The most distinctive feature of this binding site was a phenylalanine on a target helix, followed directly by a leucine and an alanine, so that three hydrophobic side chains came one after another. The target was an alkyl sulfatase C-terminal domain-containing protein from Planctomycetota, and the binder was a nanobody, a single antibody domain that reaches its target mainly through three loops, CDR1, CDR2 and CDR3. Both the complexes and the binding changes described here were computed by a model, not measured at the bench, so whether any of these designs really binds is unknown.

Target sequence: MASPAPADFTAILARMIALIDTKLSPVQREKLATAMPSIQWEFPDVDTKLCLAASNDALRVAEPVDHPPFVVRMARSTLEDAAFGRRSLGAAFLAGRIHVRGMNPLRLREFIMLVDPLLESYREAYLESASPPSAPVS
Starting nanobody sequence: QVQLQESGGGLVQAGGSLRLSCVASGRTISDDLMVWFRQAPGKERKFVAAIWDDLLFYAESVKGRFTISRDNAKNTVHLQMNSLKPEDTAVYYCHSRDLKDGRSYWGKGTQVTVSS

Modelled complex:
Amino acid sequence: MASPAPADFTAILARMIALIDTKLSPVQREKLATAMPSIQWEFPDVDTKLCLAASNDALRVAEPVDHPPFVVRMARSTLEDAAFGRRSLGAAFLAGRIHVRGMNPLRLREFIMLVDPLLESYREAYLESASPPSAPVS
Amino acid sequence: QVQLQESGGGLVQAGGSLRLSCVASGRTISDDLMVWFRQAPGKERKFVAAIWDDLLFYAESVKGRFTISRDNAKNTVHLQMNSLKPEDTAVYYCHSRDLKDGRSYWGKGTQVTVSS
């Protein structure tokens, strides 16, 4: 298929959100929805924004907004380096490679719990986009 | 105006100790993510240690040797550096990040030199 484009990255992110939803218990989803009912992800190096909307029922993709209450901004390469184990997301954050607006202690606690499911789901979504799916469901 | 002022740097023998301080003025830093970075000549700036609320973070290379702490009454963050090695030689920078509004502030740095 065609070379990667901004739409390809947006599709990977949307798939990542769907996969995260499959990894959360109802209690974890409720805590996430309470702390940060929306997370706007911004990737200025590839001109991509996407909102994760969290409710007790599901995680959903939503349209980005101009003044989001909670923003996480990084390069696409920063996310991919973390997902593939080249540099931890926490290390990138502490090094100042990740800009955050709207963080508070409750959000940080629940965001830390989100990190592993997020990175695992990004990895899965990325690998799906790079290869045709072939695994049978049994 | 917000200012961060580092102090406590200097020349020390390997195995020795130094205590760095970062005093803030113009804002209260008790709610900020406070970070120490270091930069050796010709190298990129590297994370050393951070404190936010009661959470502490350390680079692997300094874990067990360095301790970050905060004195909110004095609006100050400290870095206690023990068992110093020549590879710890760098300019150490204090960095304040307000995670609510996304603004951040840098100190001017203090030189630490560890001789063998």
């Amino acid at each position: 298929m065609a070379s990667p484009a901004p739409a390809d990255f947006t599709a990977i992110l949307a798939r990542m959100i769907a996969l995260i939803d499959t990894k959360l218990s109802p209690v974890q989803r409720e805590k996430l929805a309470t702390a940060m009912p929306s997370i706007q992800w911004e990737f200025p190096d590839v001109d991509t924004k996407l909102c994760l909307a969290a409710s007790n029922d599901a995680l959903r993709v939503a349209e980005p907004v101009d003044h989001p209450p909670f923003v996480v901004r990084m390069a696409r390469s920063t996310l991919e380096d973390a997902a593939f184990g080249r540099r931890s997301l926490g290390a990138a954050f502490l090094a100042g490679r990740i800009h955050v607006r709207g963080m508070n202690p409750l959000r940080l606690r629940e965001f830390i719990m989100l990190v592993d499911p997020l990175l695992e789901s990004y990895r899965e979504a990325y690998l799906e986009s790079a290869s045709p799916p072939s695994a049978p469901v049994s | 105006q917000v200012q961060l002022q580092e102090s406590g740097g200097g020349l020390v023998q390997a195995g020795g100790s130094l205590r760095l301080s970062c005093v803030a003025s113009g804002r209260t830093i008790s709610d900020d993510l406070m970070v120490w970075f270091r930069q050796a000549p010709g190298k990129e700036r590297k994370f050393v240690a951070a404190i936010w609320d009661d959470l502490l973070f350390y680079a692997e290379s300094v874990k067990g040797r360095f301790t970050i702490s905060r004195d909110n009454a004095k609006n100050t963050v400290h870095l206690q550096m023990n068992s110093l090695k020549p590879e710890d030689t760098a300019v150490y920078y204090c960095h304040s990040r307000d995670l609510k509004d996304g603004r951040s502030y840098w100190g001017k740095g203090t030189q630490v030199t560890v001789s063998s």

Residues were numbered sequentially along each chain, not by an antibody scheme. The phenylalanine was target F93, with L94 and A95 beside it. Around them lay the strand residues H99, V100 and R101, the loop residues G102, M103 and N104, and a second helix carrying P105, L108, R109 and I112. The site was therefore greasy in the middle, with several basic residues around it.

In the starting design, binder L33 (CDR1) packed against F93, while framework residues F37 and F47 covered A95 and L94. In CDR2, W52 lay over M103, N104, P105 and L108, and F57 met L94. In CDR3, the R97 side chain hydrogen-bonded to the backbone of F93, L99 packed on F93 and M103, and the backbones of L99 and K100 hydrogen-bonded to the target's loop backbone. This design was the first reference. Each variant was compared with the reference of the moment and replaced it only if predicted to bind better.

The first variant combined F57->I in CDR2 with L99->P in CDR3. F57 had packed on target L94, and L99 on F93 and M103, with backbone hydrogen bonds to G102 and M103. Taken together, these replacements may well bind the target less tightly than the reference, which was kept. Neither new residue could be placed reliably in the model. Proline lacks the backbone N-H of other residues, which probably suited position 99 badly, though the pair left the two effects unseparated.

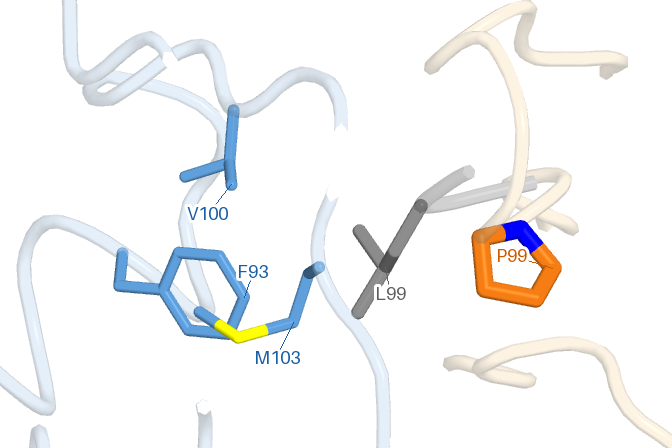
Close-up of L99->P laid onto the earlier design's pose, with the old side chain in gray, the new one in orange and target residues F93, V100 and M103 in blue. Only one of the repeated predictions is pictured each time, with dashes for its possible hydrogen bonds; some don't hold up in repeat predictions, and the text doesn't count them.

The next variant carried L55->F in CDR2 and G102->D in CDR3. L55 had made only slight contact with target L108, and binder G102 had only grazed H99, V100 and R101. The L55->F and G102->D pair, compared with the reference, was predicted to enhance affinity for the target, and it became the new reference. F55 now packed on L108, R109 and I112, while D102 formed a salt bridge with R73, hydrogen-bonded to H99 and packed on V100. A larger ring and a new negative charge facing a basic residue both plausibly helped, but the pair did not show how much each gave.

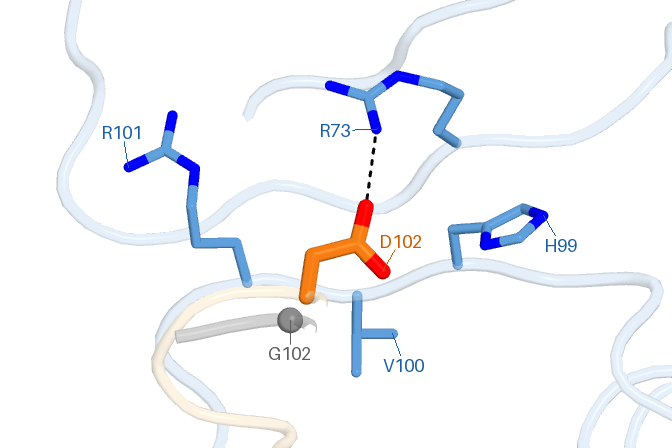
Close-up of G102->D beside target residues R73, H99, V100 and R101.

F55->L then changed one half of that pair by itself, leaving D102 in place. F55 had been packing on L108, R109 and I112. Binding of the target by this binder after F55->L was predicted to deteriorate, so F55 stayed in the reference. L55 kept only its contact with L108. The likely reason was size: leucine offers less surface than phenylalanine to share with this helix.

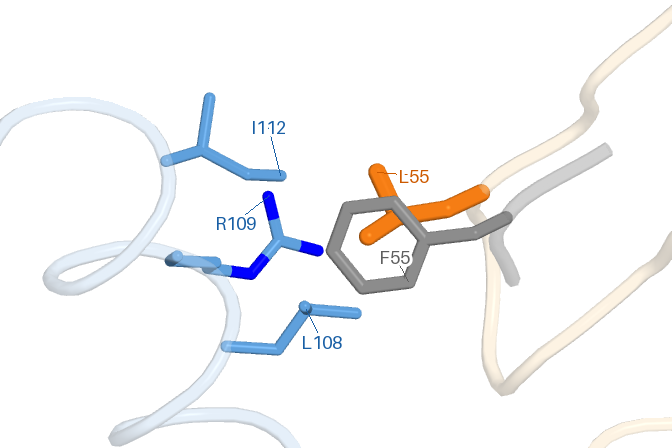
Close-up of F55->L beside target residues L108, R109 and I112.

R97->M addressed the arginine in CDR3, whose side chain hydrogen-bonded to the backbone of F93 and I98. Taken alone, the R97->M variant may well bind the target less tightly than the reference, which did not change. M97 packed on R109 instead, in a complex modelled with a different pose, so individual contacts could not be compared one for one. Still, methionine cannot supply the hydrogen bonds that arginine made, which probably counted against it.

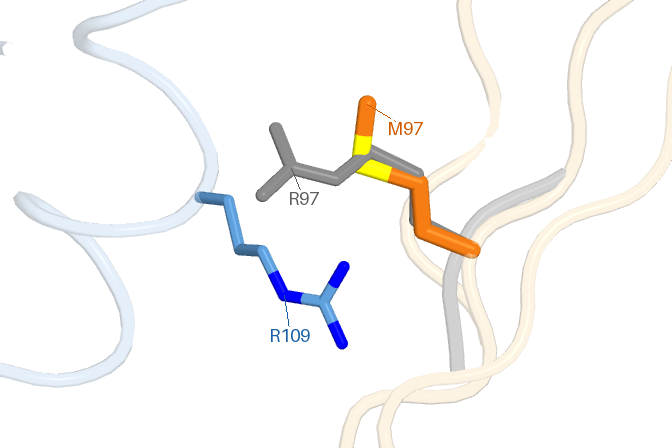
Close-up of R97->M, with the old binder laid onto the new pose, beside target residue R109.

Two tyrosines came next, D53->Y and F57->Y, both in CDR2. D53 had packed on target P105 and F57 on L94. The double replacement, compared with the reference, was predicted to preserve affinity for the target; with no gain, it was not carried forward. Y53 and Y57 kept the same partners, but elsewhere D54 lost its salt bridge with R109 and F55 its packing on that residue. Perhaps the extra aromatic surface offset those losses, though the contacts did not settle the matter.

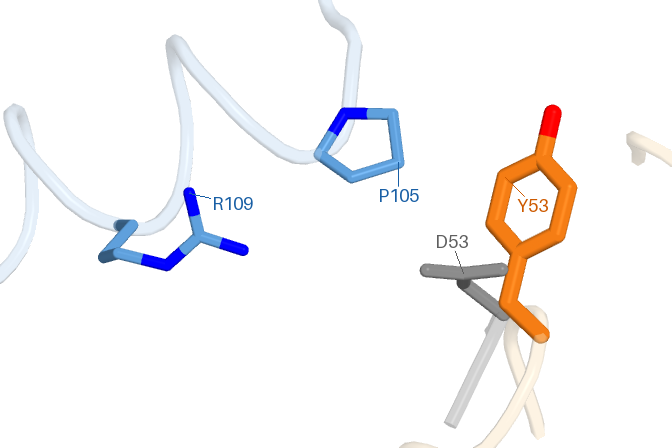
Close-up of D53->Y beside target residues P105 and R109.

The following variant joined L33->A in CDR1 to D53->Q in CDR2. L33 had packed on F93, and D53 on P105. Binding of the target by this binder after the two replacements was predicted to deteriorate sharply, and the reference stood. Neither A33 nor Q53 was placed with any certainty. Alanine's short side chain probably left too little hydrophobic surface for F93, but the share due to Q53 remained unknown.

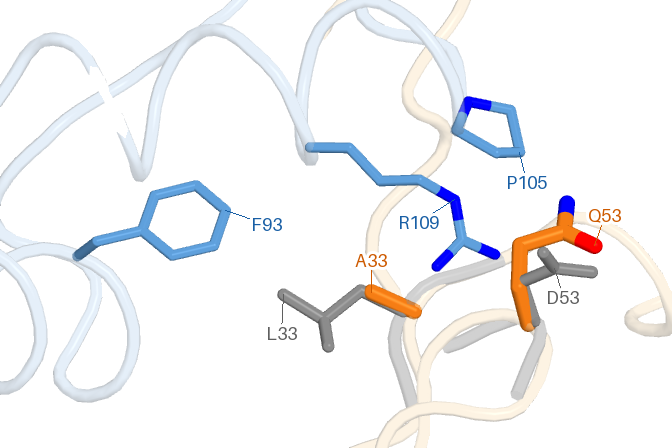
Close-up of L33->A and D53->Q laid onto the earlier design's pose, beside target residues F93, P105 and R109.

L99->I was a subtle change in CDR3. In the reference, L99 packed on F93, V100 and M103, and its backbone hydrogen-bonded to G102 and M103. Taken alone, the L99->I variant may well bind the target far less tightly than the reference, so L99 was retained. The model gave no dependable position for I99. Isoleucine is as hydrophobic as leucine but branches closer to the backbone, so shape, not greasiness, was the likelier problem.

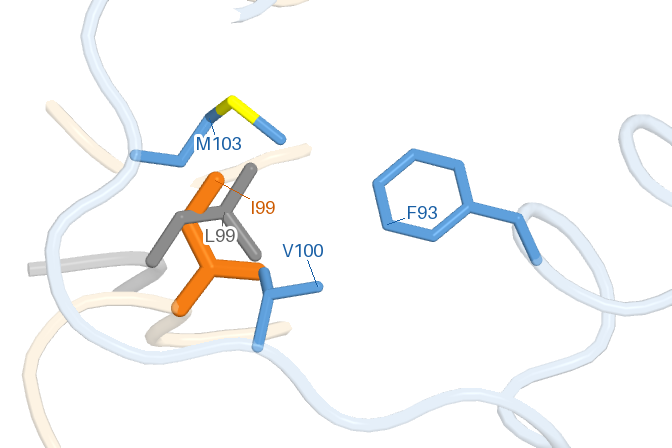
Close-up of L99->I beside target residues F93, V100 and M103.

L33->M returned to CDR1, where L33 packed on F93. L33->M, compared with the reference, was predicted to enhance affinity for the target greatly, and M33 was carried forward. It still packed on F93, while F55 gained a contact with P105. Methionine's longer, more flexible side chain may have fitted better against the phenylalanine, but so small a change in contacts did not explain so large a predicted gain.

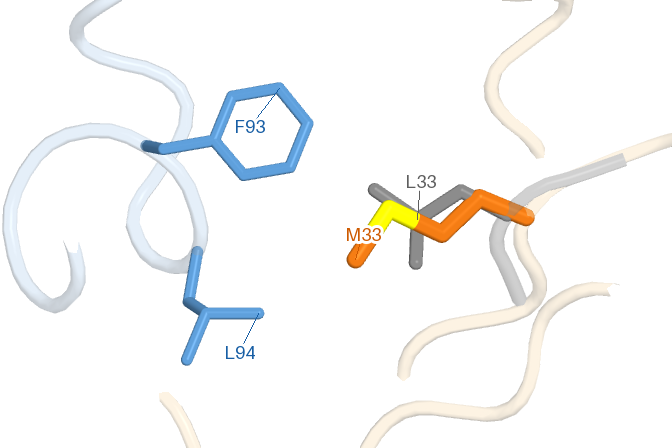
Close-up of L33->M beside target residues F93 and L94.

W52->H affected the broad aromatic residue of CDR2, which packed on M103, N104, P105 and L108. Binding of the target by this binder after W52->H was predicted to become much weaker, and W52 remained in the reference. H52 had no reliable placement. Histidine's ring is smaller and more polar than tryptophan's, so it probably covered this largely hydrophobic patch poorly.

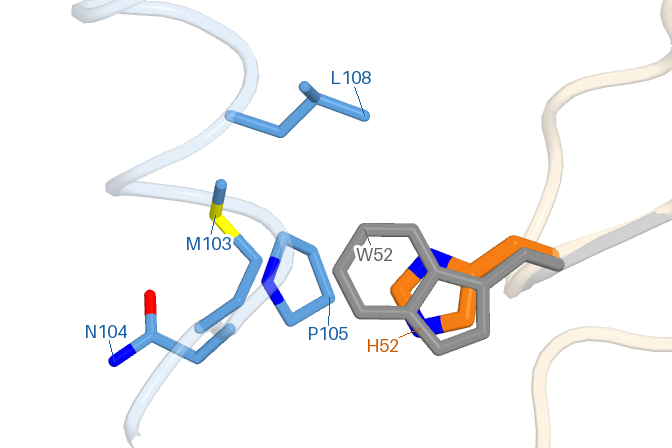
Close-up of W52->H laid onto the earlier design's pose, beside target residues M103, N104, P105 and L108.

K100->E and D102->G were then made together in CDR3. K100 touched the target through a backbone hydrogen bond to target G102, whereas binder D102 held the salt bridge with R73, the hydrogen bond to H99, and packing on H99, V100 and R101. Taken together, these replacements may well bind the target less tightly than the reference, which was kept. E100 preserved the backbone hydrogen bond and also packed on target G102, but G102 of the binder only skimmed H99, V100 and R101. Losing the charge opposite R73 was a plausible cause, though the pair did not isolate it.

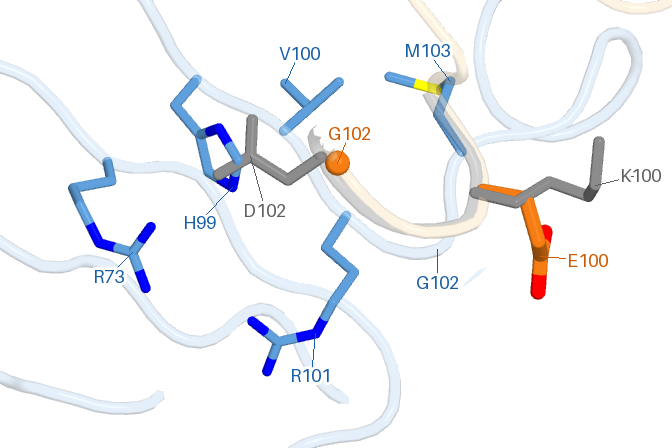
Close-up of K100->E and D102->G beside target residues R73, H99, V100, R101, G102 and M103.

In the next variant L99->I appeared again, this time with K100->S. L99 still packed on F93, V100 and M103, and the backbones of both residues hydrogen-bonded to the target's loop. The L99->I and K100->S pair, compared with the reference, was predicted to reduce affinity for the target strongly, and neither replacement was kept. Neither residue was modelled in a trustworthy position. The result agreed with the earlier variant carrying L99->I alone, so I99 could have accounted for much of it, while the effect of S100 stayed hidden.

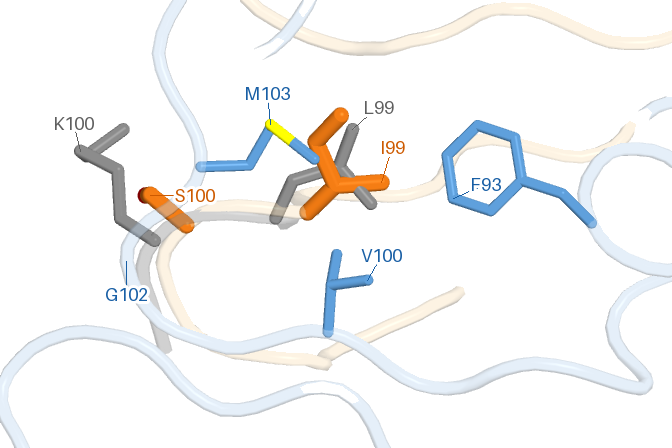
Close-up of L99->I and K100->S beside target residues F93, V100, G102 and M103.

D54->T and F55->I changed neighbors in CDR2. D54 formed a salt bridge with R109, and F55 packed on P105, L108 and R109. Binding of the target by this binder after both replacements was predicted to deteriorate markedly, leaving the reference as it was. T54 made no lasting contact, and I55 only brushed L108. Threonine carries no charge to pair with arginine, and isoleucine has less surface than phenylalanine, so both changes may have contributed.

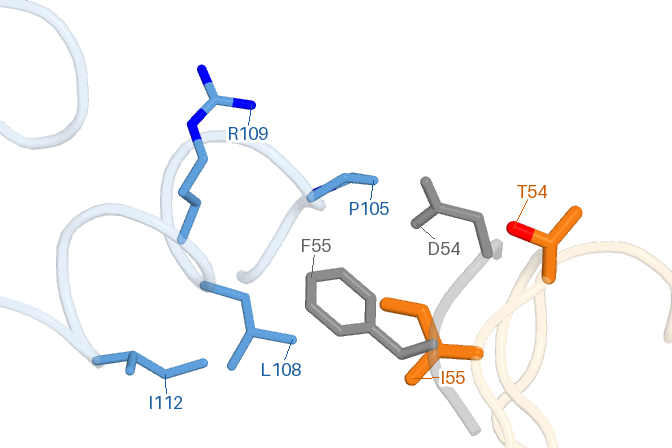
Close-up of D54->T and F55->I beside target residues P105, L108, R109 and I112.

W52->F was paired with D101->E in CDR3. W52 packed on M103, N104, P105 and L108; D101 had only a marginal contact with R101. Taken together, these replacements may well bind the target more tightly than the reference, and both were carried forward. F52 covered the same four residues, E101 stayed marginal, and F55 added packing on I112. Phenylalanine evidently kept enough aromatic surface for the patch in the model, but the contacts gave little reason for an improvement and did not divide it between the two.

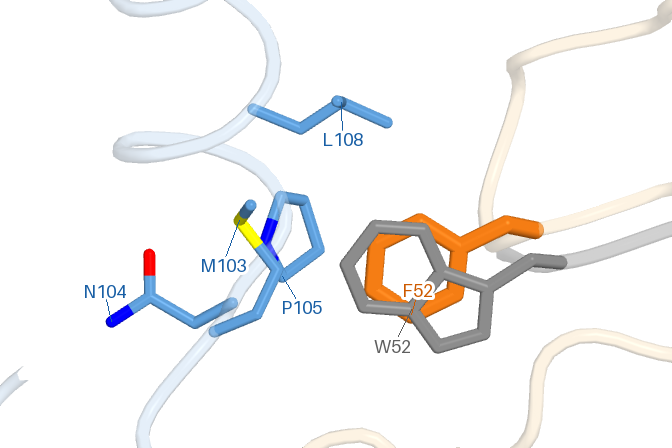
Close-up of W52->F beside target residues M103, N104, P105 and L108.

F55->L and L99->I, each already seen alone, were next combined. F55 packed on P105, L108, R109 and I112, and L99 on F93, V100 and M103, with its two backbone hydrogen bonds. The double replacement, compared with the reference, was predicted to reduce affinity for the target severely, so F55 and L99 both stayed. L55 kept L108 and R109 only. I99 kept its hydrogen bonds but lost F93, and F52 and D102 each lost a contact as well. Poorer hydrophobic coverage was the probable common thread.

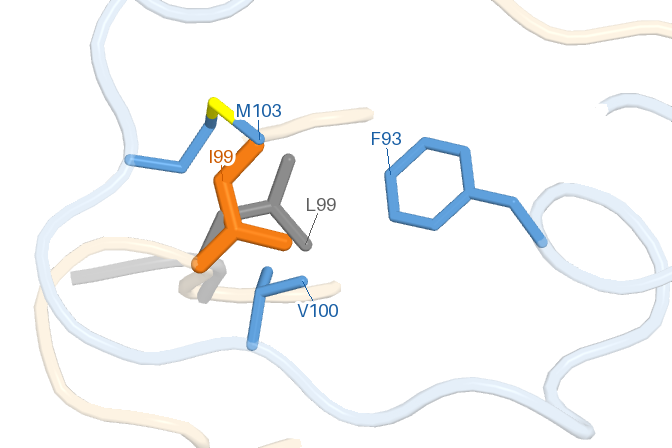
Close-up of L99->I beside target residues F93, V100 and M103.

D102->E kept the negative charge of this CDR3 position but lengthened the side chain. D102 had its salt bridge with R73, its hydrogen bond to H99, and packing on H99, V100 and R101. Binding of the target by this binder after D102->E was predicted to fall steeply, and D102 remained. E102 could not be positioned with assurance. Since the charge was unchanged, the extra length was the likely difficulty.

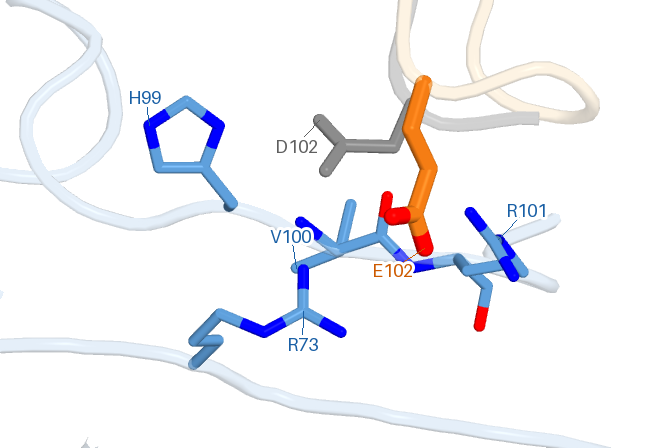
Close-up of D102->E laid onto the earlier design's pose, beside target residues R73, H99, V100 and R101.

F57->I and L99->P, the pair from the first variant, were tried again on the much-changed reference. F57 still packed on L94, and L99 now reached V100 as well as F93 and M103. Taken together, these replacements may well bind the target far less tightly than the reference, which was retained. Again neither residue was modelled reliably. Proline at 99 remained the likelier culprit because of its missing N-H, but I57 was never tested without it.

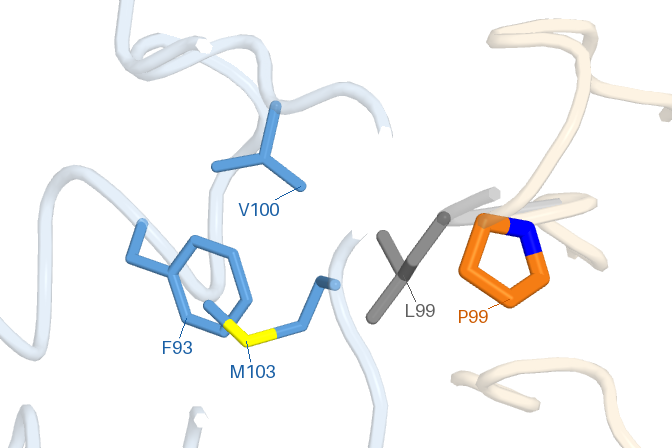
Close-up of L99->P laid onto the earlier design's pose, beside target residues F93, V100 and M103.

F52->Y accompanied K100->D. F52 packed on M103, N104, P105 and L108, and K100 contributed its backbone hydrogen bond to target G102. The F52->Y and K100->D pair, compared with the reference, was predicted to enhance affinity for the target, and both residues entered the reference. Y52 kept N104, P105 and L108 but gave up M103, and D100 made the same backbone hydrogen bond. Tyrosine's ring preserved most of the packing; the contacts did not account for the gain or assign it to either residue.

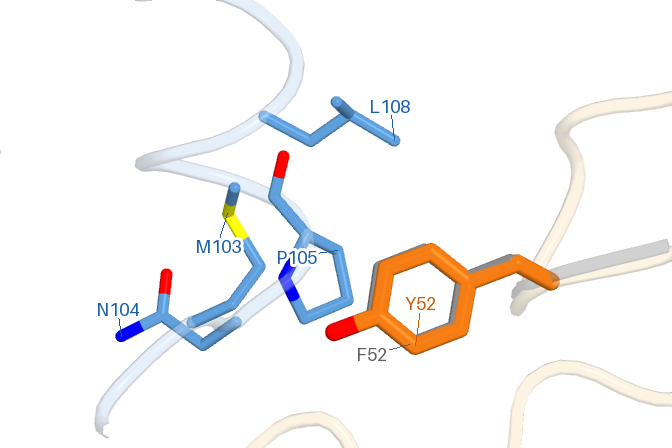
Close-up of F52->Y beside target residues M103, N104, P105 and L108.

Y52->H and D102->W were then combined. Y52 packed on N104, P105 and L108, and D102 held its salt bridge with R73, its hydrogen bond to H99 and its packing on H99, V100 and R101. Binding of the target by this binder after the two replacements was predicted to worsen drastically, so the reference was unchanged. Neither new side chain had a dependable position. Tryptophan has no charge to pair with R73, and histidine had already fared poorly at 52 by itself, so both may have weighed on the result.

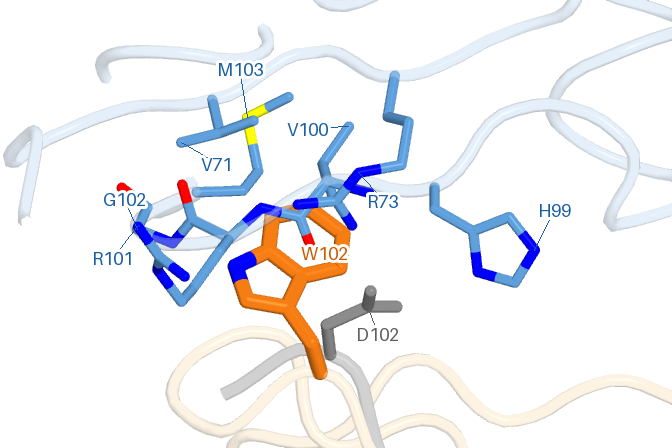
Close-up of D102->W laid onto the earlier design's pose, beside target residues V71, R73, H99, V100, R101, G102 and M103.

The best design overall was therefore the reference carrying M33, Y52, F55, D100, E101 and D102. It was predicted to bind far more tightly than the starting nanobody, through a confidently modelled interface.

Final nanobody sequence: QVQLQESGGGLVQAGGSLRLSCVASGRTISDDMMVWFRQAPGKERKFVAAIYDDFLFYAESVKGRFTISRDNAKNTVHLQMNSLKPEDTAVYYCHSRDLDEDRSYWGKGTQVTVSS

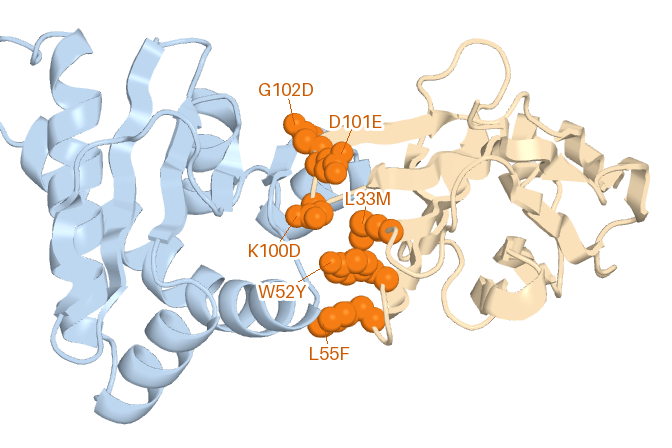
The whole final complex, with the target in pale blue, the binder in pale orange, and the side chains that differ from the start as orange spheres.

For this target, the predictions favored a binder that covered the greasy center closely and placed acids opposite the basic residues around it. Against F93, they favored methionine at 33 over leucine; alanine appeared only in a losing pair. They also favored leucine at 99, where isoleucine was poor even alone and proline fell short in both pairs that held it.

Over N104, P105 and L108, position 52 called for a large aromatic ring. Tryptophan, phenylalanine and tyrosine all served in successive references, whereas histidine failed in the predictions, alone and in a pair. Position 55 favored phenylalanine against the second helix; leucine alone was worse, and isoleucine was seen only beside D54->T. At 57, an aromatic residue facing L94 was the safer choice, since tyrosine was tolerated in a pair, but isoleucine was never separated from proline at 99.

Among the polar positions, the predictions favored aspartate at 102, facing R73 and H99. Glutamate was much worse there, so charge without the right length was not enough. Arginine at 97 was worth keeping for its hydrogen bonds to the backbone of F93 and I98. Aspartate at 54 looked useful opposite R109, although its loss was tested only alongside a change at 55.

Some positions stayed open. Position 53 tolerated tyrosine in one pair, and glutamine was never tested alone. Position 100 met the target mainly through its backbone, and aspartate there arrived together with Y52. Glutamate at 101 came with F52 and hardly touched the target. The changes to avoid first, on these predictions, were a reshaped side chain at 99, a small polar ring at 52, and the loss or lengthening of the acid at 102.